Interviewer: A methionine on a helix of the target, isochorismate lyase from Pseudomonadota, lies against the heavy-chain loops of an antibody Fv.

The target sequence is: MTATGEVLDLERMRADVARVLDCAPAEIGDDDNLIDLDLDSMRMLGLVLAWGNTGLPLEFSQLAEHTTLRQWWGVVQTLQAAQRA

The starting Fv is: VH: EVQLVQSGAEVKKPGSSVKVSCKASGGSIRNSVISWVRQAPGQGLEWMGGIVPLYDATNYAQKFQGRVTITADESTSTAYMELSSLRSEDTAVYYCARRKYHPRKPPKISWGQGTLVTVSS VL: NFMLTQPHSVSESPGKTVTISCTRSSGSITDYFVYWYQQRPGSAPTTVIYRNDKRMSGVPDRFSGSIDSSSNSASLTISGLKTEDEADYYCQSNDITTASWVFGGGTKLTVL

Co-folded model of the target and the binder:
Amino acid sequence: MTATGEVLDLERMRADVARVLDCAPAEIGDDDNLIDLDLDSMRMLGLVLAWGNTGLPLEFSQLAEHTTLRQWWGVVQTLQAAQRA
Amino acid sequence: EVQLVQSGAEVKKPGSSVKVSCKASGGSIRNSVISWVRQAPGQGLEWMGGIVPLYDATNYAQKFQGRVTITADESTSTAYMELSSLRSEDTAVYYCARRKYHPRKPPKISWGQGTLVTVSS
Amino acid sequence: NFMLTQPHSVSESPGKTVTISCTRSSGSITDYFVYWYQQRPGSAPTTVIYRNDKRMSGVPDRFSGSIDSSSNSASLTISGLKTEDEADYYCQSNDITTASWVFGGGTKLTVL
């Protein structure tokens, strides 16, 4: 992340996942298996690209090994913390 | 329920490019995954790449990287696949396929009718 | 990417049962869902099975899909074979590490 000032939070990530799945954010639990909610790898790539456009050095492989929003948020938090340190 | 209608057959010379269109009727393609799959005569299905129009996110099979470009126009609900530097081995039927997944409903899955591209000298 | 291996052809008599295998070469067959497609000669593919074992609307209940983790494979089973089932059948899954679709090589089903 180039430290452009754009910061992701858990609720924005939840909303983006819900938008790509065409459902309400309330339907996306932190520990839901997103593959079981039918989030395919192409749409996962789309989210990675959208979140990376905030300046975050997020790569597809960093999320592809995880299946829950909580885990994904953890990855994003780590990357954002490293950018600011 | 969603029908995909592809552009008509084309005859091309080696070294040229082709651009195939795939128009969805009856709904937005925005939240869909649109894939392009080809089938050479007597052969199986081969994935070329795909797009998620919502994010303009593209991904291509390594075999086609550098020669294929997939785009979408949400205002017309149309996806495009352009293949450049055509060779005789690119002679195939080119299909678009749309998947729209839902957490609690069966996915909506459609295939276009196919577009024959013949590459001959 | 991994490969999905199917037998080149299978045949069986009307009224009998056939099973078409789809074996994943590396990684686990459970890493992502398996889909099955039917393609009649001269036609576009249609989807018959989604998410491993679920039938698309309008697909007869004599079509079923299954997963076997121990053999790292998926199967399409068609019972009560009819001559109209004669087609090519493809399995497909995704390589979740590259966001790629992977098709099996296809199986020609002949109903004799």

How should we read its variants?

Designer: Every structure and every effect on binding here comes from computation, with no experiment behind it. Numbering is sequential along each chain. Antibody residues are marked heavy or light, and unmarked residues are the target's. Each trial is compared with the parent, the best design so far.

Interviewer: Heavy H102, in CDR-H3, only grazes D22 and L37. What does heavy H102R do?

Designer: Computed binding stays about level, so the parent stands. The arginine finds no steady partner, while light R51 loses its salt bridge to D38 and heavy P103 leaves L37. Adding positive charge near an acid apparently does not ensure pairing.

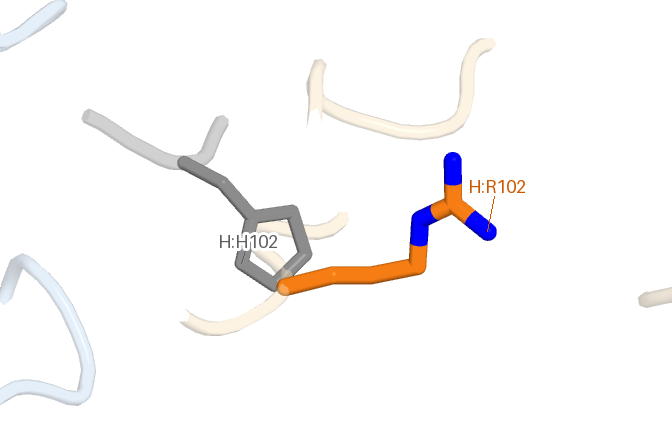
Heavy H102R is shown with the old binder laid onto the new pose, the old side chain gray and the new orange; target residues, blue in close-ups, are too distant to be drawn here. Dashes in these pictures mark polar contacts in a single prediction; the discussion ignores those that don't recur across predictions.

Interviewer: Heavy Y101 rests against D38, D40 and R43. How does heavy Y101S fare?

Designer: The modelled interaction gets stronger, and this becomes the parent. Serine keeps contact with D38 and hydrogen-bonds to it, while the backbones of heavy N31 and heavy R99 gain hydrogen bonds to R43. Removing the ring probably lets the loops settle against this charged patch.

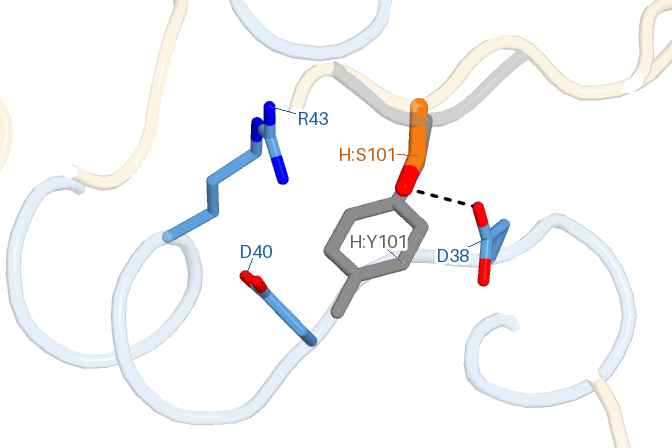
Heavy Y101S is shown with target D38, D40 and R43.

Interviewer: In CDR-H1, heavy V33 touches M42 and R43. What about heavy V33M?

Designer: There is little change in computed binding, and valine stays. Methionine keeps M42 but trades R43 for D40, and light A99 loses F60. The longer side chain seems merely to redistribute contacts.

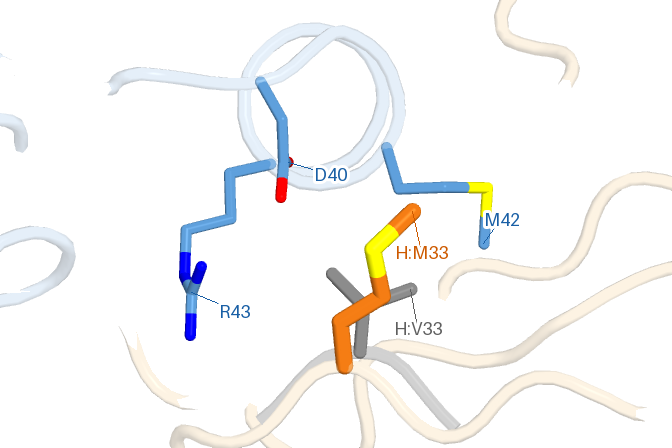
Heavy V33M is shown with target D40, M42 and R43.

Interviewer: Light F33, in CDR-L1, leans on I35 in this parent. What follows from light F33Y?

Designer: The modelled interaction is about as strong as before, so phenylalanine remains. Tyrosine keeps I35 and adds packing and a hydrogen bond with D36. That bond may only repay the cost of taking polar groups away from water.

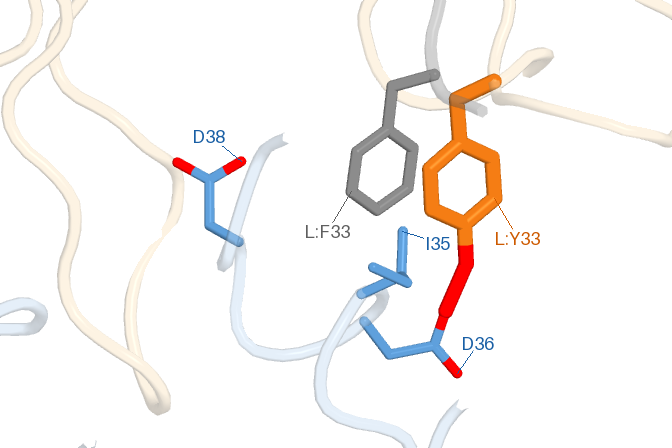
Light F33Y is shown with target I35, D36 and D38.

Interviewer: Light N94, in CDR-L3, hydrogen-bonds to S41. What happens with light N94D?

Designer: Computed binding goes up sharply, and the mutation is carried forward. Aspartate sits against S41 and hydrogen-bonds to both its side chain and its backbone. A carboxylate can accept bonds from a hydroxyl and a backbone amide together, which likely outweighs the repulsion from nearby D40.

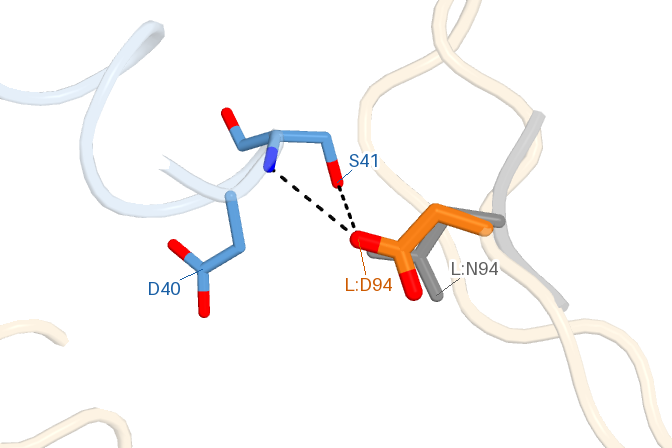
Light N94D is shown with target D40 and S41.

Interviewer: Heavy I51, in CDR-H2, scarcely reaches M42. How about heavy I51D?

Designer: Computed binding holds steady, and the parent is kept. Aspartate is just as marginal a contact for M42, so this side chain probably contributes little to the interface.

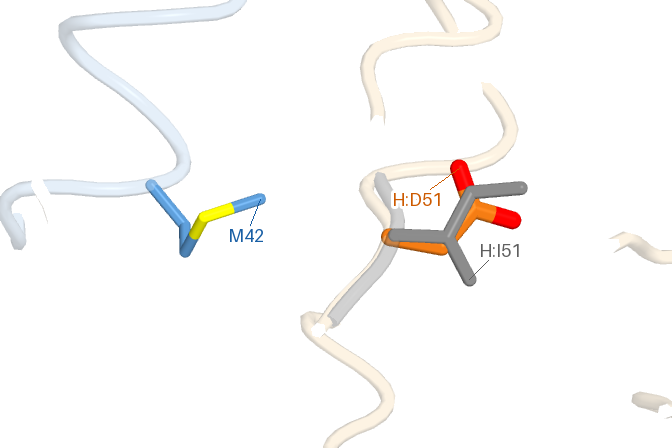
Heavy I51D is shown with target M42.

Interviewer: Its neighbour, heavy G50, also just brushes M42. What does heavy G50K do?

Designer: The modelled interaction gets weaker, so glycine stays. The antibody adopts a different pose, with the lysine only skimming D22. There may be no room for a long, charged side chain in the original arrangement.

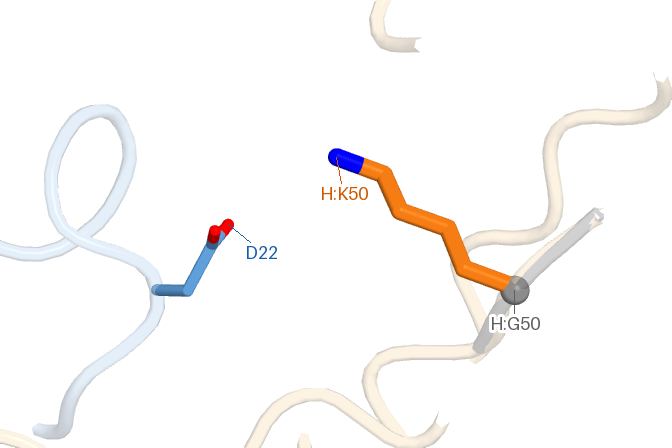
Heavy G50K is shown with target D22, the old binder laid onto the new pose.

Interviewer: Heavy Y55 lies against V20, G46, L47 and A50 and hydrogen-bonds to the D16 backbone. What comes of heavy Y55V?

Designer: Computed binding is much the same, and tyrosine is retained. Valine touches only G46. Elsewhere, heavy N31 gains hydrogen bonds to R43 and the V20 backbone, while heavy V33 and heavy R99 lose contacts with R43. The gains may offset the losses, though the contacts do not fully explain this tolerance.

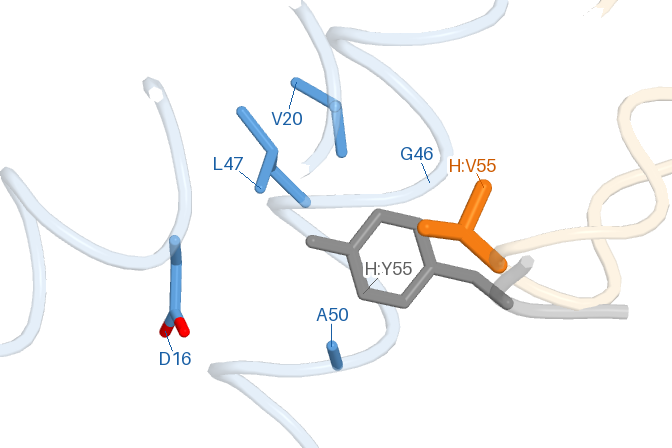
Heavy Y55V is shown with target D16, V20, G46, L47 and A50.

Interviewer: Light Y32 sits against I35 and D40. And light Y32M?

Designer: With this mutation computed binding goes up, giving a new parent. Methionine keeps both contacts and also reaches S41. Light I96 gains contact with A64, while heavy H102 loses C23. A flexible side chain plausibly follows this surface better than a rigid ring.

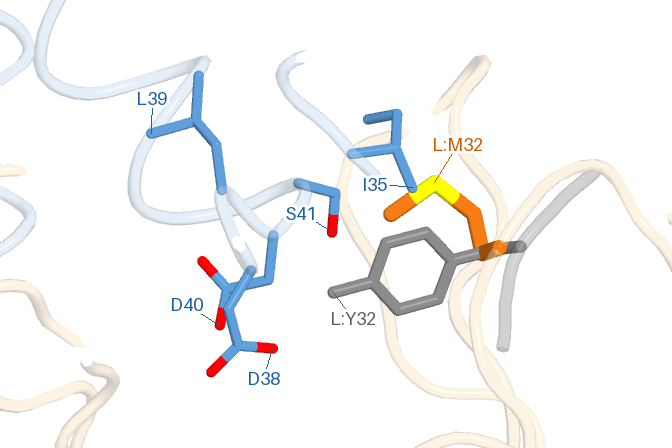
Light Y32M is shown with target I35, D38, L39, D40 and S41.

Interviewer: Light T97 makes only glancing contact with F60. What is the effect of light T97G?

Designer: The modelled interaction hardly changes, and threonine stays. Glycine is similarly peripheral to F60; heavy K100 picks up D22, and light I96 loses A64. The threonine side chain appears to matter little here.

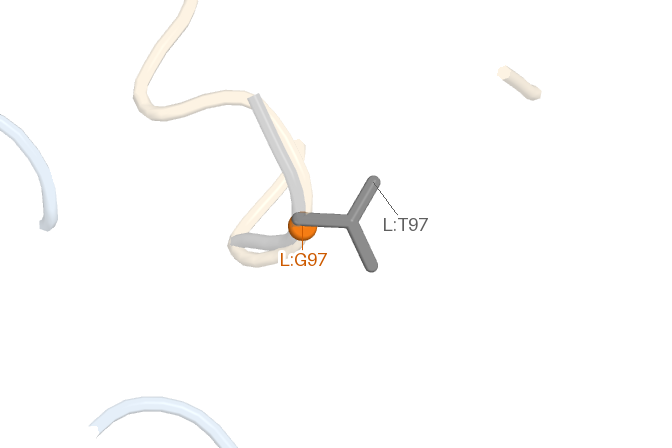
Light T97G is shown with no target residue near enough to be drawn.

Interviewer: Light A99 nestles against S41, L45 and F60. What about light A99S?

Designer: Computed binding is essentially unchanged, so the parent keeps alanine. Serine holds S41 and L45 but not F60, and light I96 again loses A64. Its hydroxyl makes no hydrogen bond to the target, so it seems to be tolerated without adding anything.

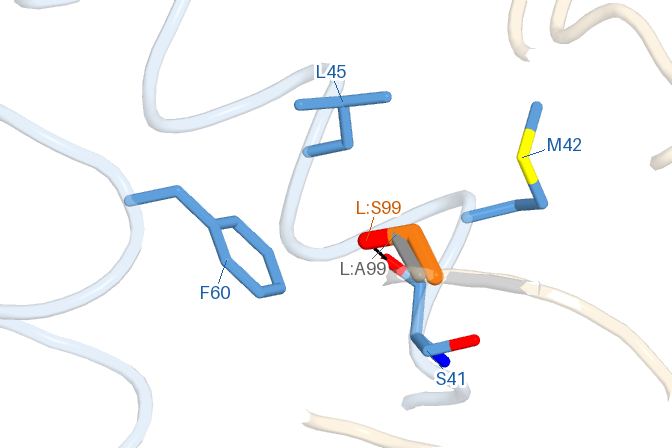
Light A99S is shown with target S41, M42, L45 and F60.

Interviewer: Heavy H102 now loosely borders L21, D22, C23, L37 and D38, while heavy P103 rests on C23 and L37. How does heavy H102R+P103A fare?

Designer: The pair makes the modelled interaction stronger, and both mutations enter the parent. Heavy R102 lies against D22. Heavy A103 touches L21 and C23 and forms a backbone-to-backbone hydrogen bond with L21. Heavy N31 gains bonds to R43 and the V20 backbone, and heavy V52 meets R43, although heavy L54 leaves R19 and V20 and heavy R99 loses its bond to R43.

Unlike proline, alanine has a backbone NH to donate, which may explain the bond to L21. Heavy H102R alone is neutral in an earlier parent, but heavy P103A never appears alone, so the credit belongs to the pair.

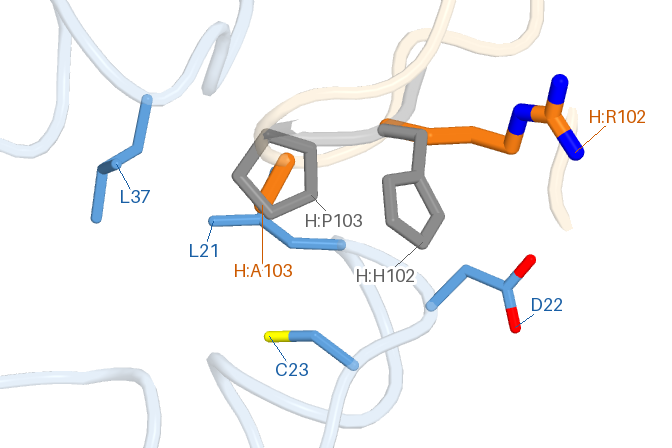
Heavy H102R+P103A is shown with target L21, D22, C23 and L37.

Interviewer: With heavy R102 against D22, and light A99 against S41, L45 and F60, what does heavy R102T + light A99S do?

Designer: Computed binding goes down, and neither mutation is kept. Threonine still touches D22, and serine retains alanine's contacts while adding a hydrogen bond to the S41 backbone, so the contacts do not explain the drop. Losing positive charge near D22 could matter in this version of the loop, but neither mutation is isolated in this parent.

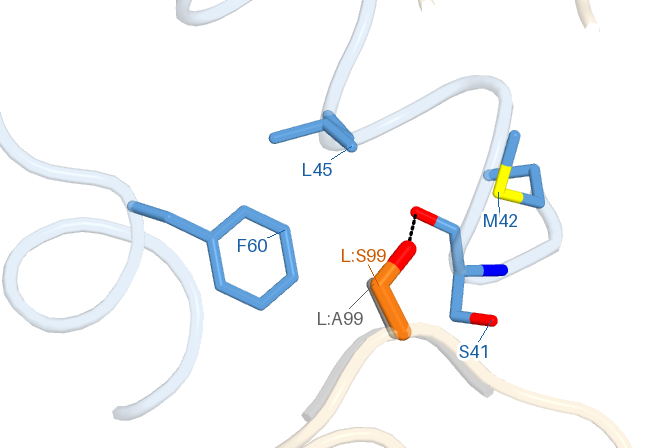
Light A99S is shown with target S41, M42, L45 and F60.

Interviewer: Light F33 now lies against D36 and D38. How does light F33Y behave in this setting?

Designer: It leaves the modelled interaction about where it is, and the parent stands. Tyrosine keeps both contacts and hydrogen-bonds to the D36 backbone. Once more, an added bond here seems to bring no net benefit.

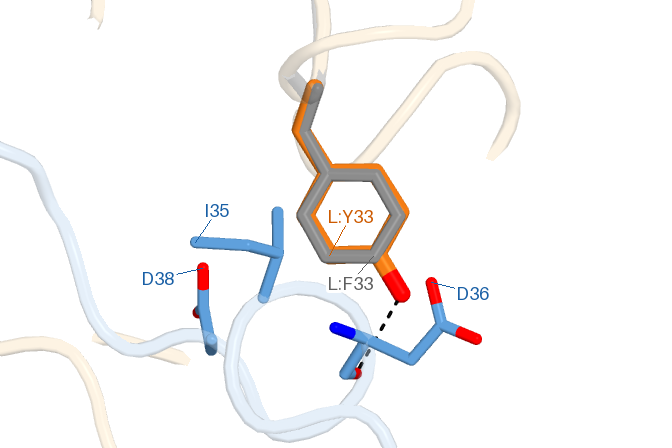
Light F33Y is shown with target I35, D36 and D38.

Interviewer: Heavy V52 presses against M42 and R43. What happens with heavy V52W?

Designer: The modelled interaction weakens, so valine remains. Tryptophan reaches V20, R43 and G46 but gives up M42, which heavy N59 also loses. Heavy N31 loses hydrogen bonds to V20 and R43, although heavy R99 and heavy S101 gain others. The bulky ring probably disturbs the fit around M42.

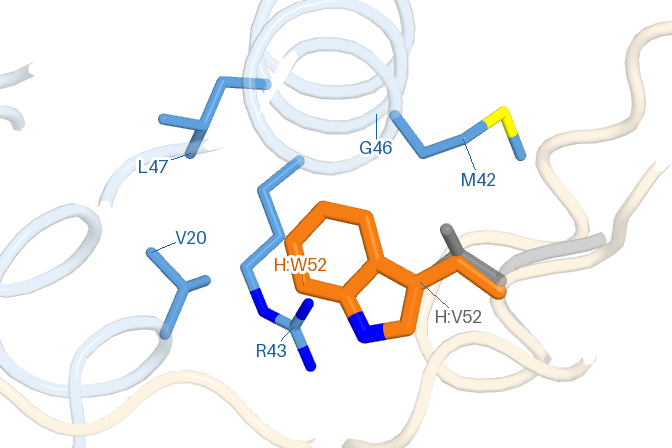
Heavy V52W is shown with target V20, M42, R43, G46 and L47.

Interviewer: Which design ranks highest overall?

Designer: The one combining heavy Y101S+H102R+P103A with light Y32M+N94D. Its computed binding is far above that of the start, and its interface is predicted with confidence.

Its sequence is: VH: EVQLVQSGAEVKKPGSSVKVSCKASGGSIRNSVISWVRQAPGQGLEWMGGIVPLYDATNYAQKFQGRVTITADESTSTAYMELSSLRSEDTAVYYCARRKSRARKPPKISWGQGTLVTVSS VL: NFMLTQPHSVSESPGKTVTISCTRSSGSITDMFVYWYQQRPGSAPTTVIYRNDKRMSGVPDRFSGSIDSSSNSASLTISGLKTEDEADYYCQSDDITTASWVFGGGTKLTVL

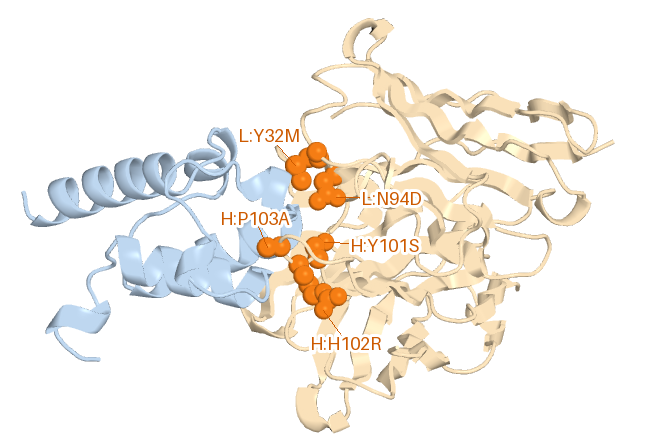
The whole final complex is shown with the target pale blue, the binder pale orange and the side chains that differ from the start as orange spheres.

Interviewer: So what does this target want from a binder?

Designer: The predictions favor close hydrogen bonding along the stretch from D38 to R43. That means aspartate at light 94 for S41, the largest gain, and a small polar serine at heavy 101 for D38, alongside the light R51 salt bridge to D38 and the heavy N31 bonds to R43. They also favor a flexible methionine at light 32 against I35 and D40, and heavy R102 together with heavy A103 along L21, D22 and C23.

Compact side chains cover the hydrophobic patch: heavy V33 and heavy V52 on M42, heavy N59 on M42 and L45, and light A99 on L45 and F60. The predictions argue against bulk near M42, whether lysine at heavy 50 or tryptophan at heavy 52, and against combining threonine at heavy 102 with serine at light 99. An extra hydrogen bond, like that from tyrosine at light 33, is not in itself a reason to expect stronger binding.